We start with a 68-residue minibinder that lies against a mostly helical patch of its target, a GIY-YIG nuclease family protein from Paenibacillus. Every structure and binding change I describe is a computed prediction, and none is measured.

The target: MKPEERKQAGNLYAHSHRLMGVYGLKHKQSGKWFIASAMNVEGKRNGLYFTLNMGGHINKRLSEDWKRDGEDAFEFHLLEELKPEEEYVANDEDRKKYVSRLKKLEEQWLNKLQPYEENGYHNRPADK

The starting design: EFYRFAAQFLAYLDDLLDSEESPHNRRVIREARAAVRELVRRASPGDPEAEKLAALRAIYLEFLRRIQ

Modelled complex:
């Protein structure tokens, strides 16, 4: 294991400097995107990569491309950071406020990149 | 690959534990973390990679079965 990977896996510093934002996982060869938001982007990246590596991720199209082409065929991008107005506070009201703001930003990135159907890893919302 | 995937799993479990409030779920997460740490401790370079990955996957599937 590379030192950077071990450091990231057990990094206490990461717990004190969490990043919130919208992230994207890009399949380099096809240009397809998986877009999501998180209050802890690094934690979600680790969970996403682990579940894809174990073959258990719910997104089947992403899982199939990951299994075929491997982790190195993808790039992880922090598309937009959401900086809190003050130091992060883990109470319920602040959590709900930032979750709502993250969902709005996520929608903006989905609209910008249009990663639906054959063009990405998202399903277009159903009509009606 | 085994050590890298185990490191990813440990980081994921730590992230879950930071936000999980259920005593049951917190226990399940900690037990999965302990199991992964023990698996890593016992693993040797001569062990077949597929067997180590299968053991890691077994811990993950048990964790999923128990989490609420």
């Amino acid at each position: 294991m590379k030192p950077e990977e071990r450091k990231q896996a057990g990094n206490l510093y990461a717990h004190s400097h969490r990043l919130m934002g919208v992230y994207g996982l890009k399949h380099k060869q096809s240009g397809k995107w998986f877009i999501a938001s998180a209050m802890n982007v690094e934690g979600k990246r680790n969970g996403l990569y682990f579940t894809l590596n174990m073959g258990g991720h719910i997104n089947k199209r992403l899982s199939e491309d990951w299994k075929r082409d491997g982790e190195d065929a993808f790039e992880f991008h922090l598309l937009e950071e959401l900086k809190p107005e003050e130091e992060y506070v883990a109470n319920d009201e602040d959590r709900k406020k930032y979750v709502s703001r993250l969902k709005k930003l996520e929608e903006q990135w989905l609209n910008k990149l249009q990663p639906y159907e054959e063009n990405g890893y998202h399903n277009r919302p159903a009509d009606k | 690959e085994f050590y890298r995937f185990a490191a990813q799993f440990l980081a994921y479990l730590d992230d879950l534990l930071d936000s999980e409030e259920s005593p049951h779920n917190r226990r399940v997460i900690r037990e999965a973390r302990a199991a992964v740490r023990e698996l890593v401790r016992r693993a040797s370079p001569g062990d077949p990679e597929a067997e180590k990955l299968a053991a890691l996957r077994a811990i993950y599937l048990e964790f999923l079965r128990r989490i609420q």

The binder's first helix supplies most of the interface. Its Phe5, Gln8 and Phe9 gather around the target's Phe50, Asn53 and Met54, while its Ala11 and Tyr12 meet the target's Asn46 and Gly47. Salt bridges flank this patch, from binder Arg4 to target Glu71 and from binder Asp15 and Asp18 to target Arg18. The binder's third helix adds Leu56, Arg57 and Tyr60. This is our working design until a swap improves on it.

## Trial 1: Y12W

Y12W is predicted to be highly beneficial for binding, relative to the working design. In the first helix, tyrosine touches only target Gly47, whereas tryptophan also reaches Asn46, Phe50 and Thr51. Glycine has no side chain, so the larger ring probably fills the space above it better. We carry Trp12 forward.

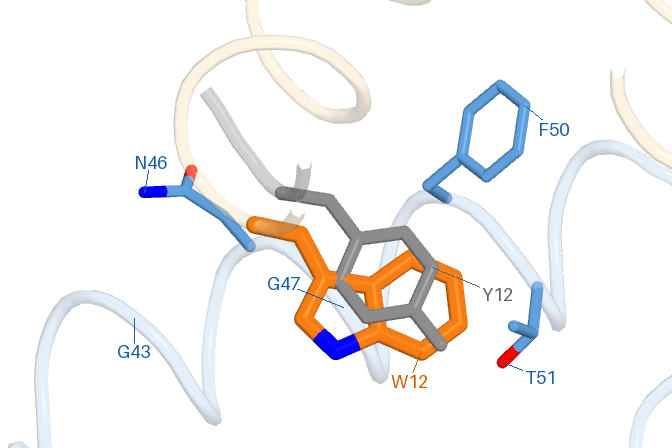
Y12W near target Gly47 and Phe50, with the old side chain gray, the new one orange and target residues blue. Only one of the repeated predictions is pictured each time, with dashes for its possible hydrogen bonds; the discussion ignores those that don't recur across predictions.

## Trial 2: Y60F

I'd call Y60F neutral for predicted binding. Either ring on the third helix rests against target Phe50, Thr51 and Met54, suggesting that the hydroxyl adds little. Tyr60 stays.

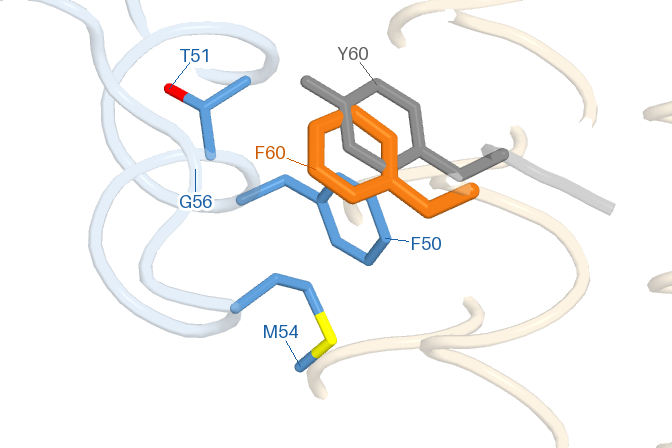
Y60F beside target Phe50, Thr51 and Met54.

## Trial 3: D14S

With D14S in place, modelled binding stays about level. Neither side chain at this first-helix position makes a lasting contact with the target, and we keep Asp14.

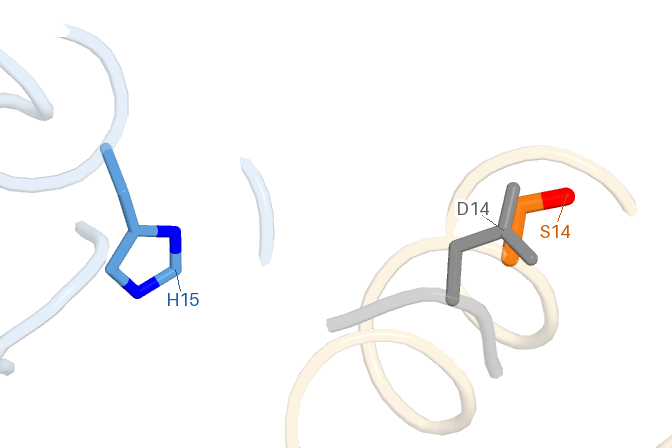
D14S shown with target His15.

## Trial 4: D15L

D15L is expected to be very detrimental to binding. Aspartate hydrogen-bonds to Asn40 in a target loop and touches Gly43. Leucine retains only Gly43. Elsewhere, binder Ala11 leaves target Asn46, although binder Leu56 gains target Met54. This site seems to need a polar group, so Asp15 stays.

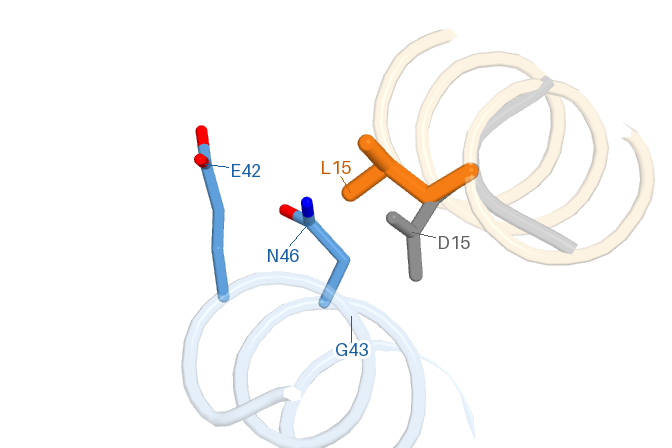
D15L near target Glu42, Gly43 and Asn46, with the old binder laid onto the new pose.

## Trial 5: F9W

I'd call F9W a heavy loser for predicted binding. The binder's Phe9 meets target Phe50, ring against ring, but the tryptophan variant cannot be placed reliably on the target. The larger ring may not fit here, and we keep Phe9.

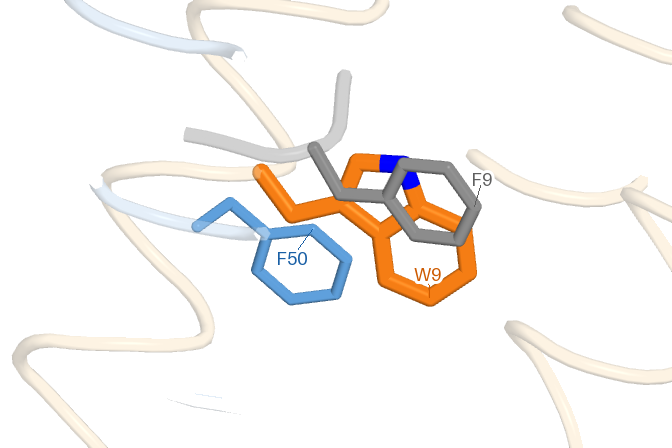
F9W beside target Phe50.

## Trial 6: F9G

With F9G in place, computed binding falls steeply, and no dependable arrangement emerges. Glycine removes the ring that meets target Phe50 and also tends to loosen helices. Either effect could contribute.

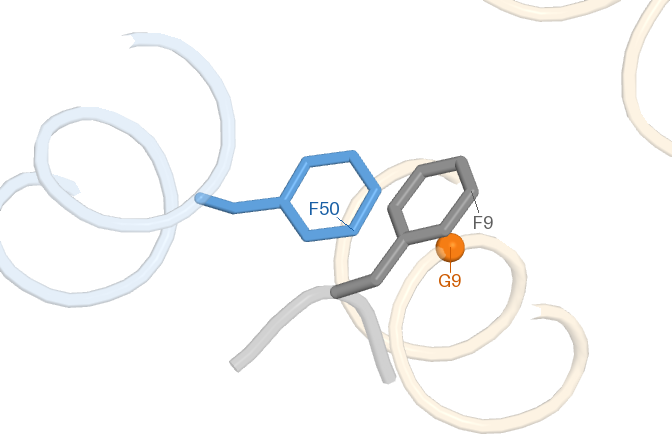
F9G beside target Phe50.

## Trial 7: F5I

F5I is predicted to be roughly neutral for binding. Isoleucine preserves this first-helix position's contacts with target Phe50 and Asn53 but gives up Met54. A smaller hydrophobic group apparently suffices, though the working design retains Phe5.

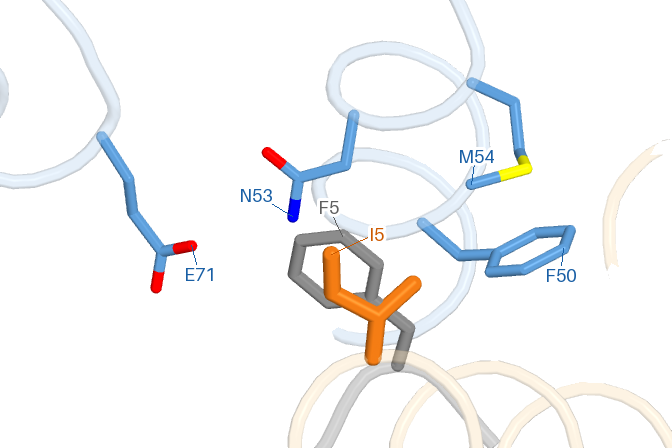
F5I near target Phe50, Asn53 and Met54.

## Trial 8: W12D

I'd call W12D a loser for modelled binding, by a wide margin. Tryptophan covers the target around Gly47, and with aspartate the binder's placement becomes uncertain. A short, charged group is presumably a poor substitute for that broad ring.

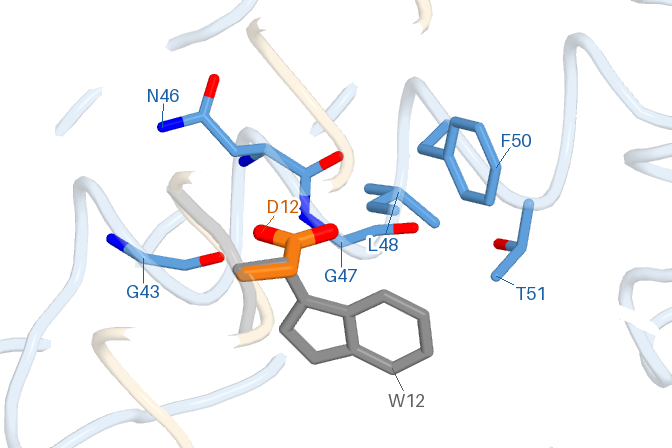
W12D laid onto the earlier pose, near target Asn46, Gly47 and Phe50.

## Trial 9: W12T

With W12T in place, predicted binding drops sharply, again without a trustworthy arrangement. Threonine is uncharged, so charge alone cannot explain both results. Lost coverage around target Gly47 is the likelier common cause, and Trp12 stays.

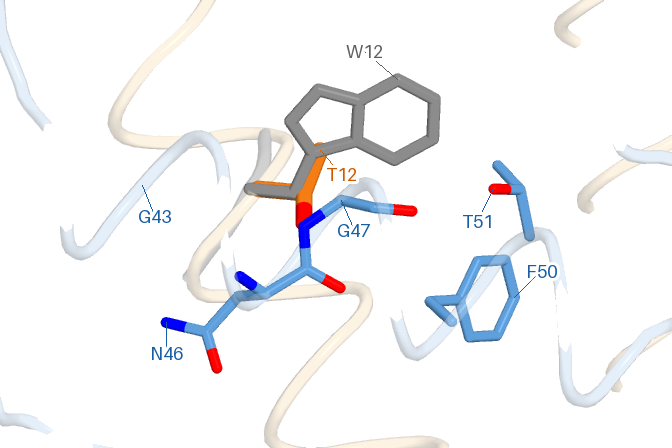
W12T laid onto the earlier pose, near target Gly47, Phe50 and Thr51.

## Trial 10: F9V

F9V is expected to harm binding severely, and it leaves the complex poorly defined. Valine is hydrophobic, but it may be too short to reach target Phe50 as phenylalanine does.

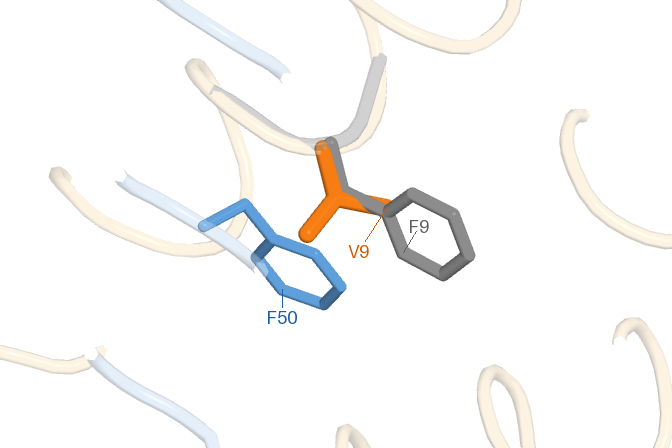
F9V laid onto the earlier pose, beside target Phe50.

## Trial 11: A11S

I'd call A11S a winner for predicted binding. Serine keeps alanine's contact with target Asn46 and adds a hydrogen bond to it. Along the same helix, binder Gln8 now touches Asn46 as Trp12 lets go of it, and binder Asp15 gains a salt bridge to target Lys44. The new polar contacts plausibly explain the gain, and Ser11 joins the working design.

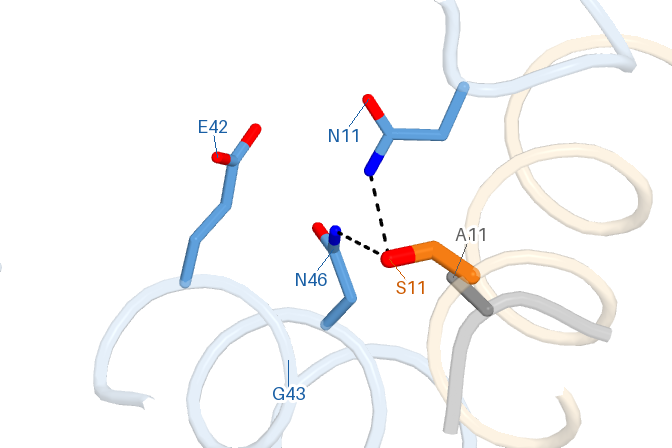
A11S near target Glu42, Gly43 and Asn46.

## Trial 12: Q8F

With Q8F in place, modelled binding falls a long way. Glutamine lies against target Asn46, while the phenylalanine variant has no convincing placement. Perhaps a rigid ring cannot adapt to this space.

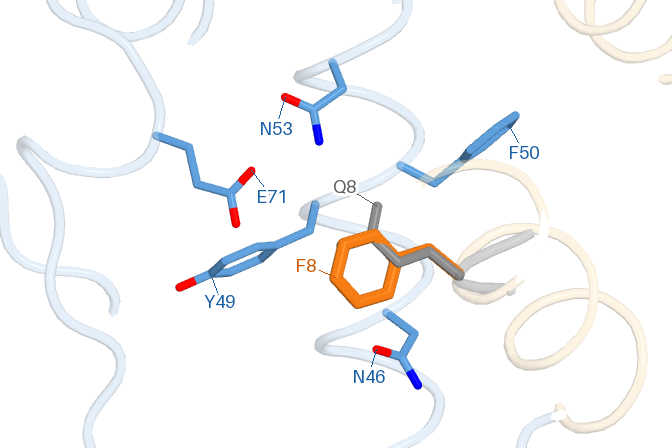
Q8F laid onto the earlier pose, near target Asn46, Tyr49 and Phe50.

## Trial 13: Q8M

Q8M is predicted to benefit binding relative to the working design. Methionine keeps glutamine's contact with target Asn46 and extends to Tyr49 and Phe50. Its flexible, nonpolar chain can probably settle against those rings in a way phenylalanine cannot. We carry Met8 forward.

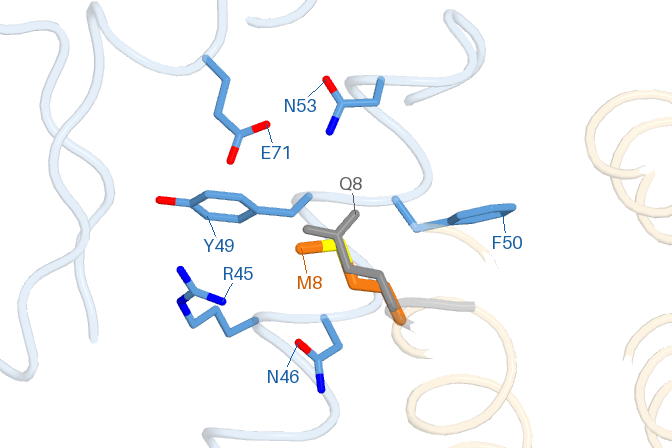
Q8M near target Asn46, Tyr49 and Phe50.

## Trial 14: R4Y

I'd call R4Y a big loser for computed binding. Near the start of the first helix, arginine forms a salt bridge with target Glu71. Tyrosine touches that glutamate and hydrogen-bonds to it, but the binder shifts. A neutral donor seems unable to replace the charge pair.

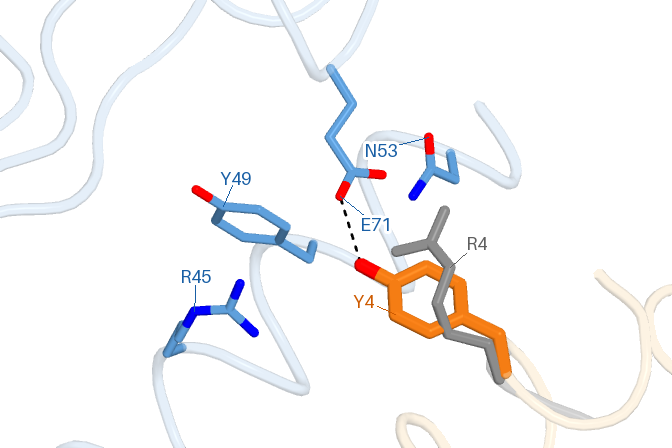
R4Y near target Tyr49, Asn53 and Glu71.

## Trial 15: R4I

With R4I in place, predicted binding plunges. The salt bridge to target Glu71 disappears, isoleucine finds no stable partner, and binder Met8 loses target Phe50. Both swaps here point to the value of the positive charge, so Arg4 stays.

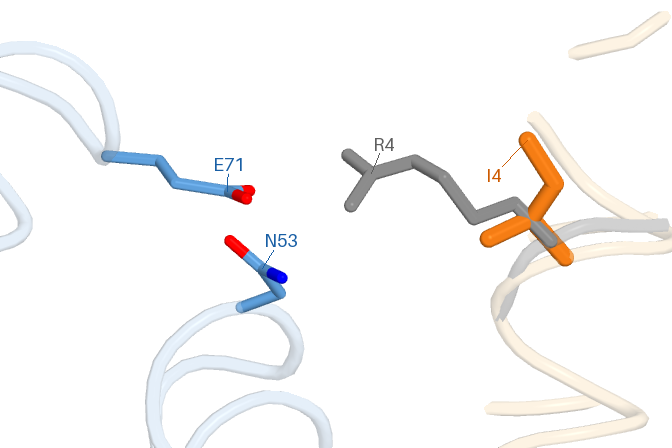
R4I shown with target Asn53 and Glu71.

## Trial 16: F9T

F9T is expected to be strongly detrimental to binding. Where this variant sits is unclear, but small, polar threonine probably cannot reproduce phenylalanine's contact with target Phe50.

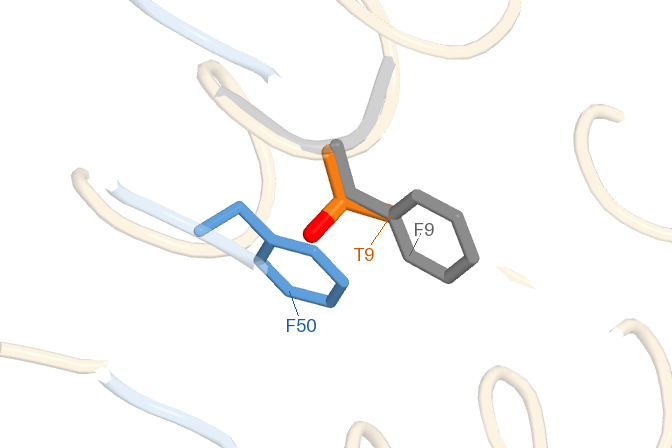
F9T laid onto the earlier pose, beside target Phe50.

## Trial 17: R57V

I'd call R57V a major loser for predicted binding. From the third helix, arginine lies along target Met54 and hydrogen-bonds to its backbone. The valine variant yields no reliable complex, perhaps because its side chain lacks both the reach and the donor. We keep Arg57.

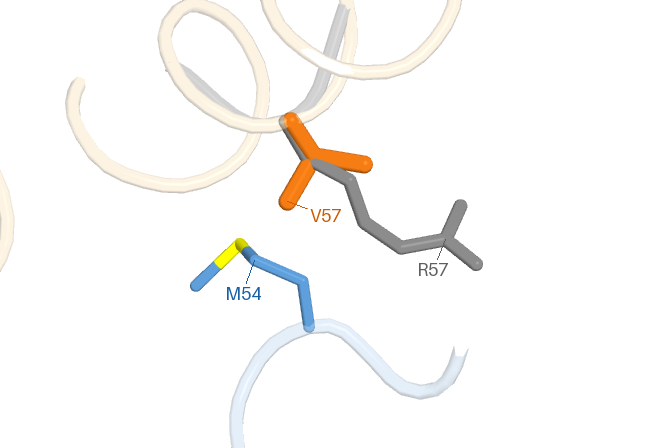
R57V laid onto the earlier pose, beside target Met54.

## Trial 18: D15N

With D15N in place, modelled binding falls. Asparagine keeps the hydrogen bond to target Asn40 and the contact with Gly43, but loses the salt bridge to Lys44. The charge appears to matter, while the surviving hydrogen bond may explain why this costs less than leucine does. Asp15 stays.

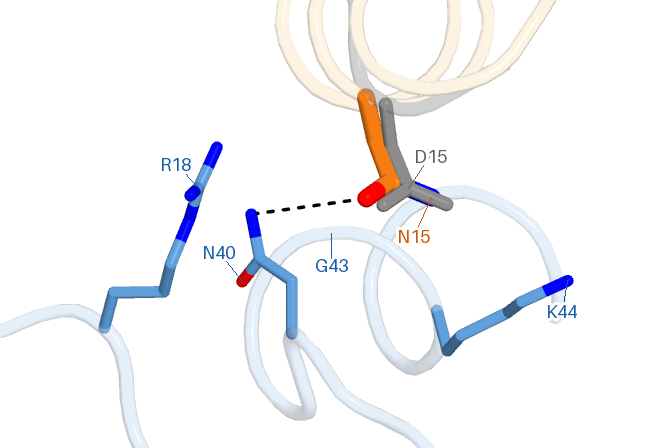
D15N near target Asn40, Gly43 and Lys44.

## Trial 19: F9V

F9V, now alongside Ser11 and Met8, is again predicted to be very detrimental to binding. The binder's position is once more uncertain, so those neighbours apparently cannot make up for removing the ring that meets target Phe50.

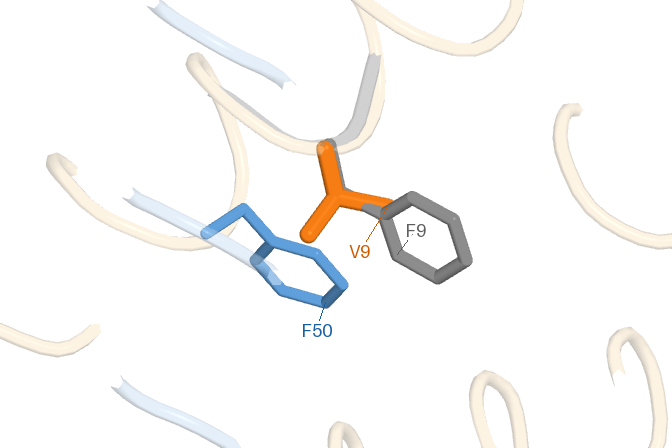
F9V laid onto the earlier design's pose, with target Phe50.

## The resulting design

The best design carries Y12W, A11S and Q8M. Its interface is modelled with confidence, and its predicted binding is far better than the starting design's.

Its sequence: EFYRFAAMFLSWLDDLLDSEESPHNRRVIREARAAVRELVRRASPGDPEAEKLAALRAIYLEFLRRIQ

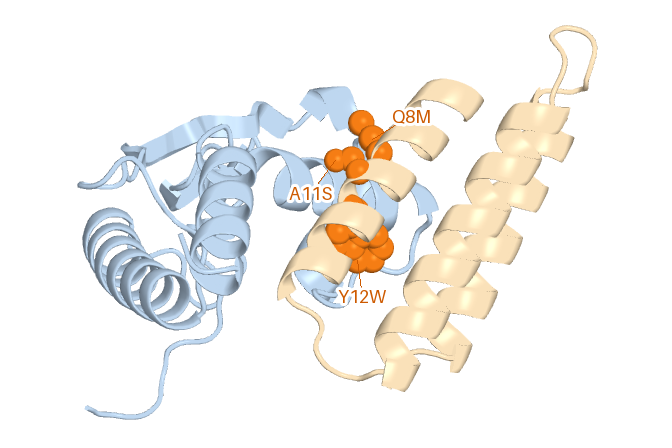
The final complex, with the target pale blue, the binder pale orange and side chains that differ from the start as orange spheres.

So what does this target want? The predictions favor a closely fitted nonpolar surface around its Phe50. On the binder, that means broad tryptophan at position 12, flexible methionine at 8 and phenylalanine at 9. There is more freedom at 5, which accepts isoleucine, at 60, which accepts phenylalanine, and at 14, which makes no lasting contact.

Around that core, they favor matched polar partners: binder Arg4 for target Glu71, Ser11 for target Asn46, Asp15 for target Asn40 and Lys44, and Arg57 for the backbone of target Met54. They argue against uncharged replacements at binder positions 4, 15 and 57, small side chains at 12, phenylalanine at 8, and going either larger or smaller at 9.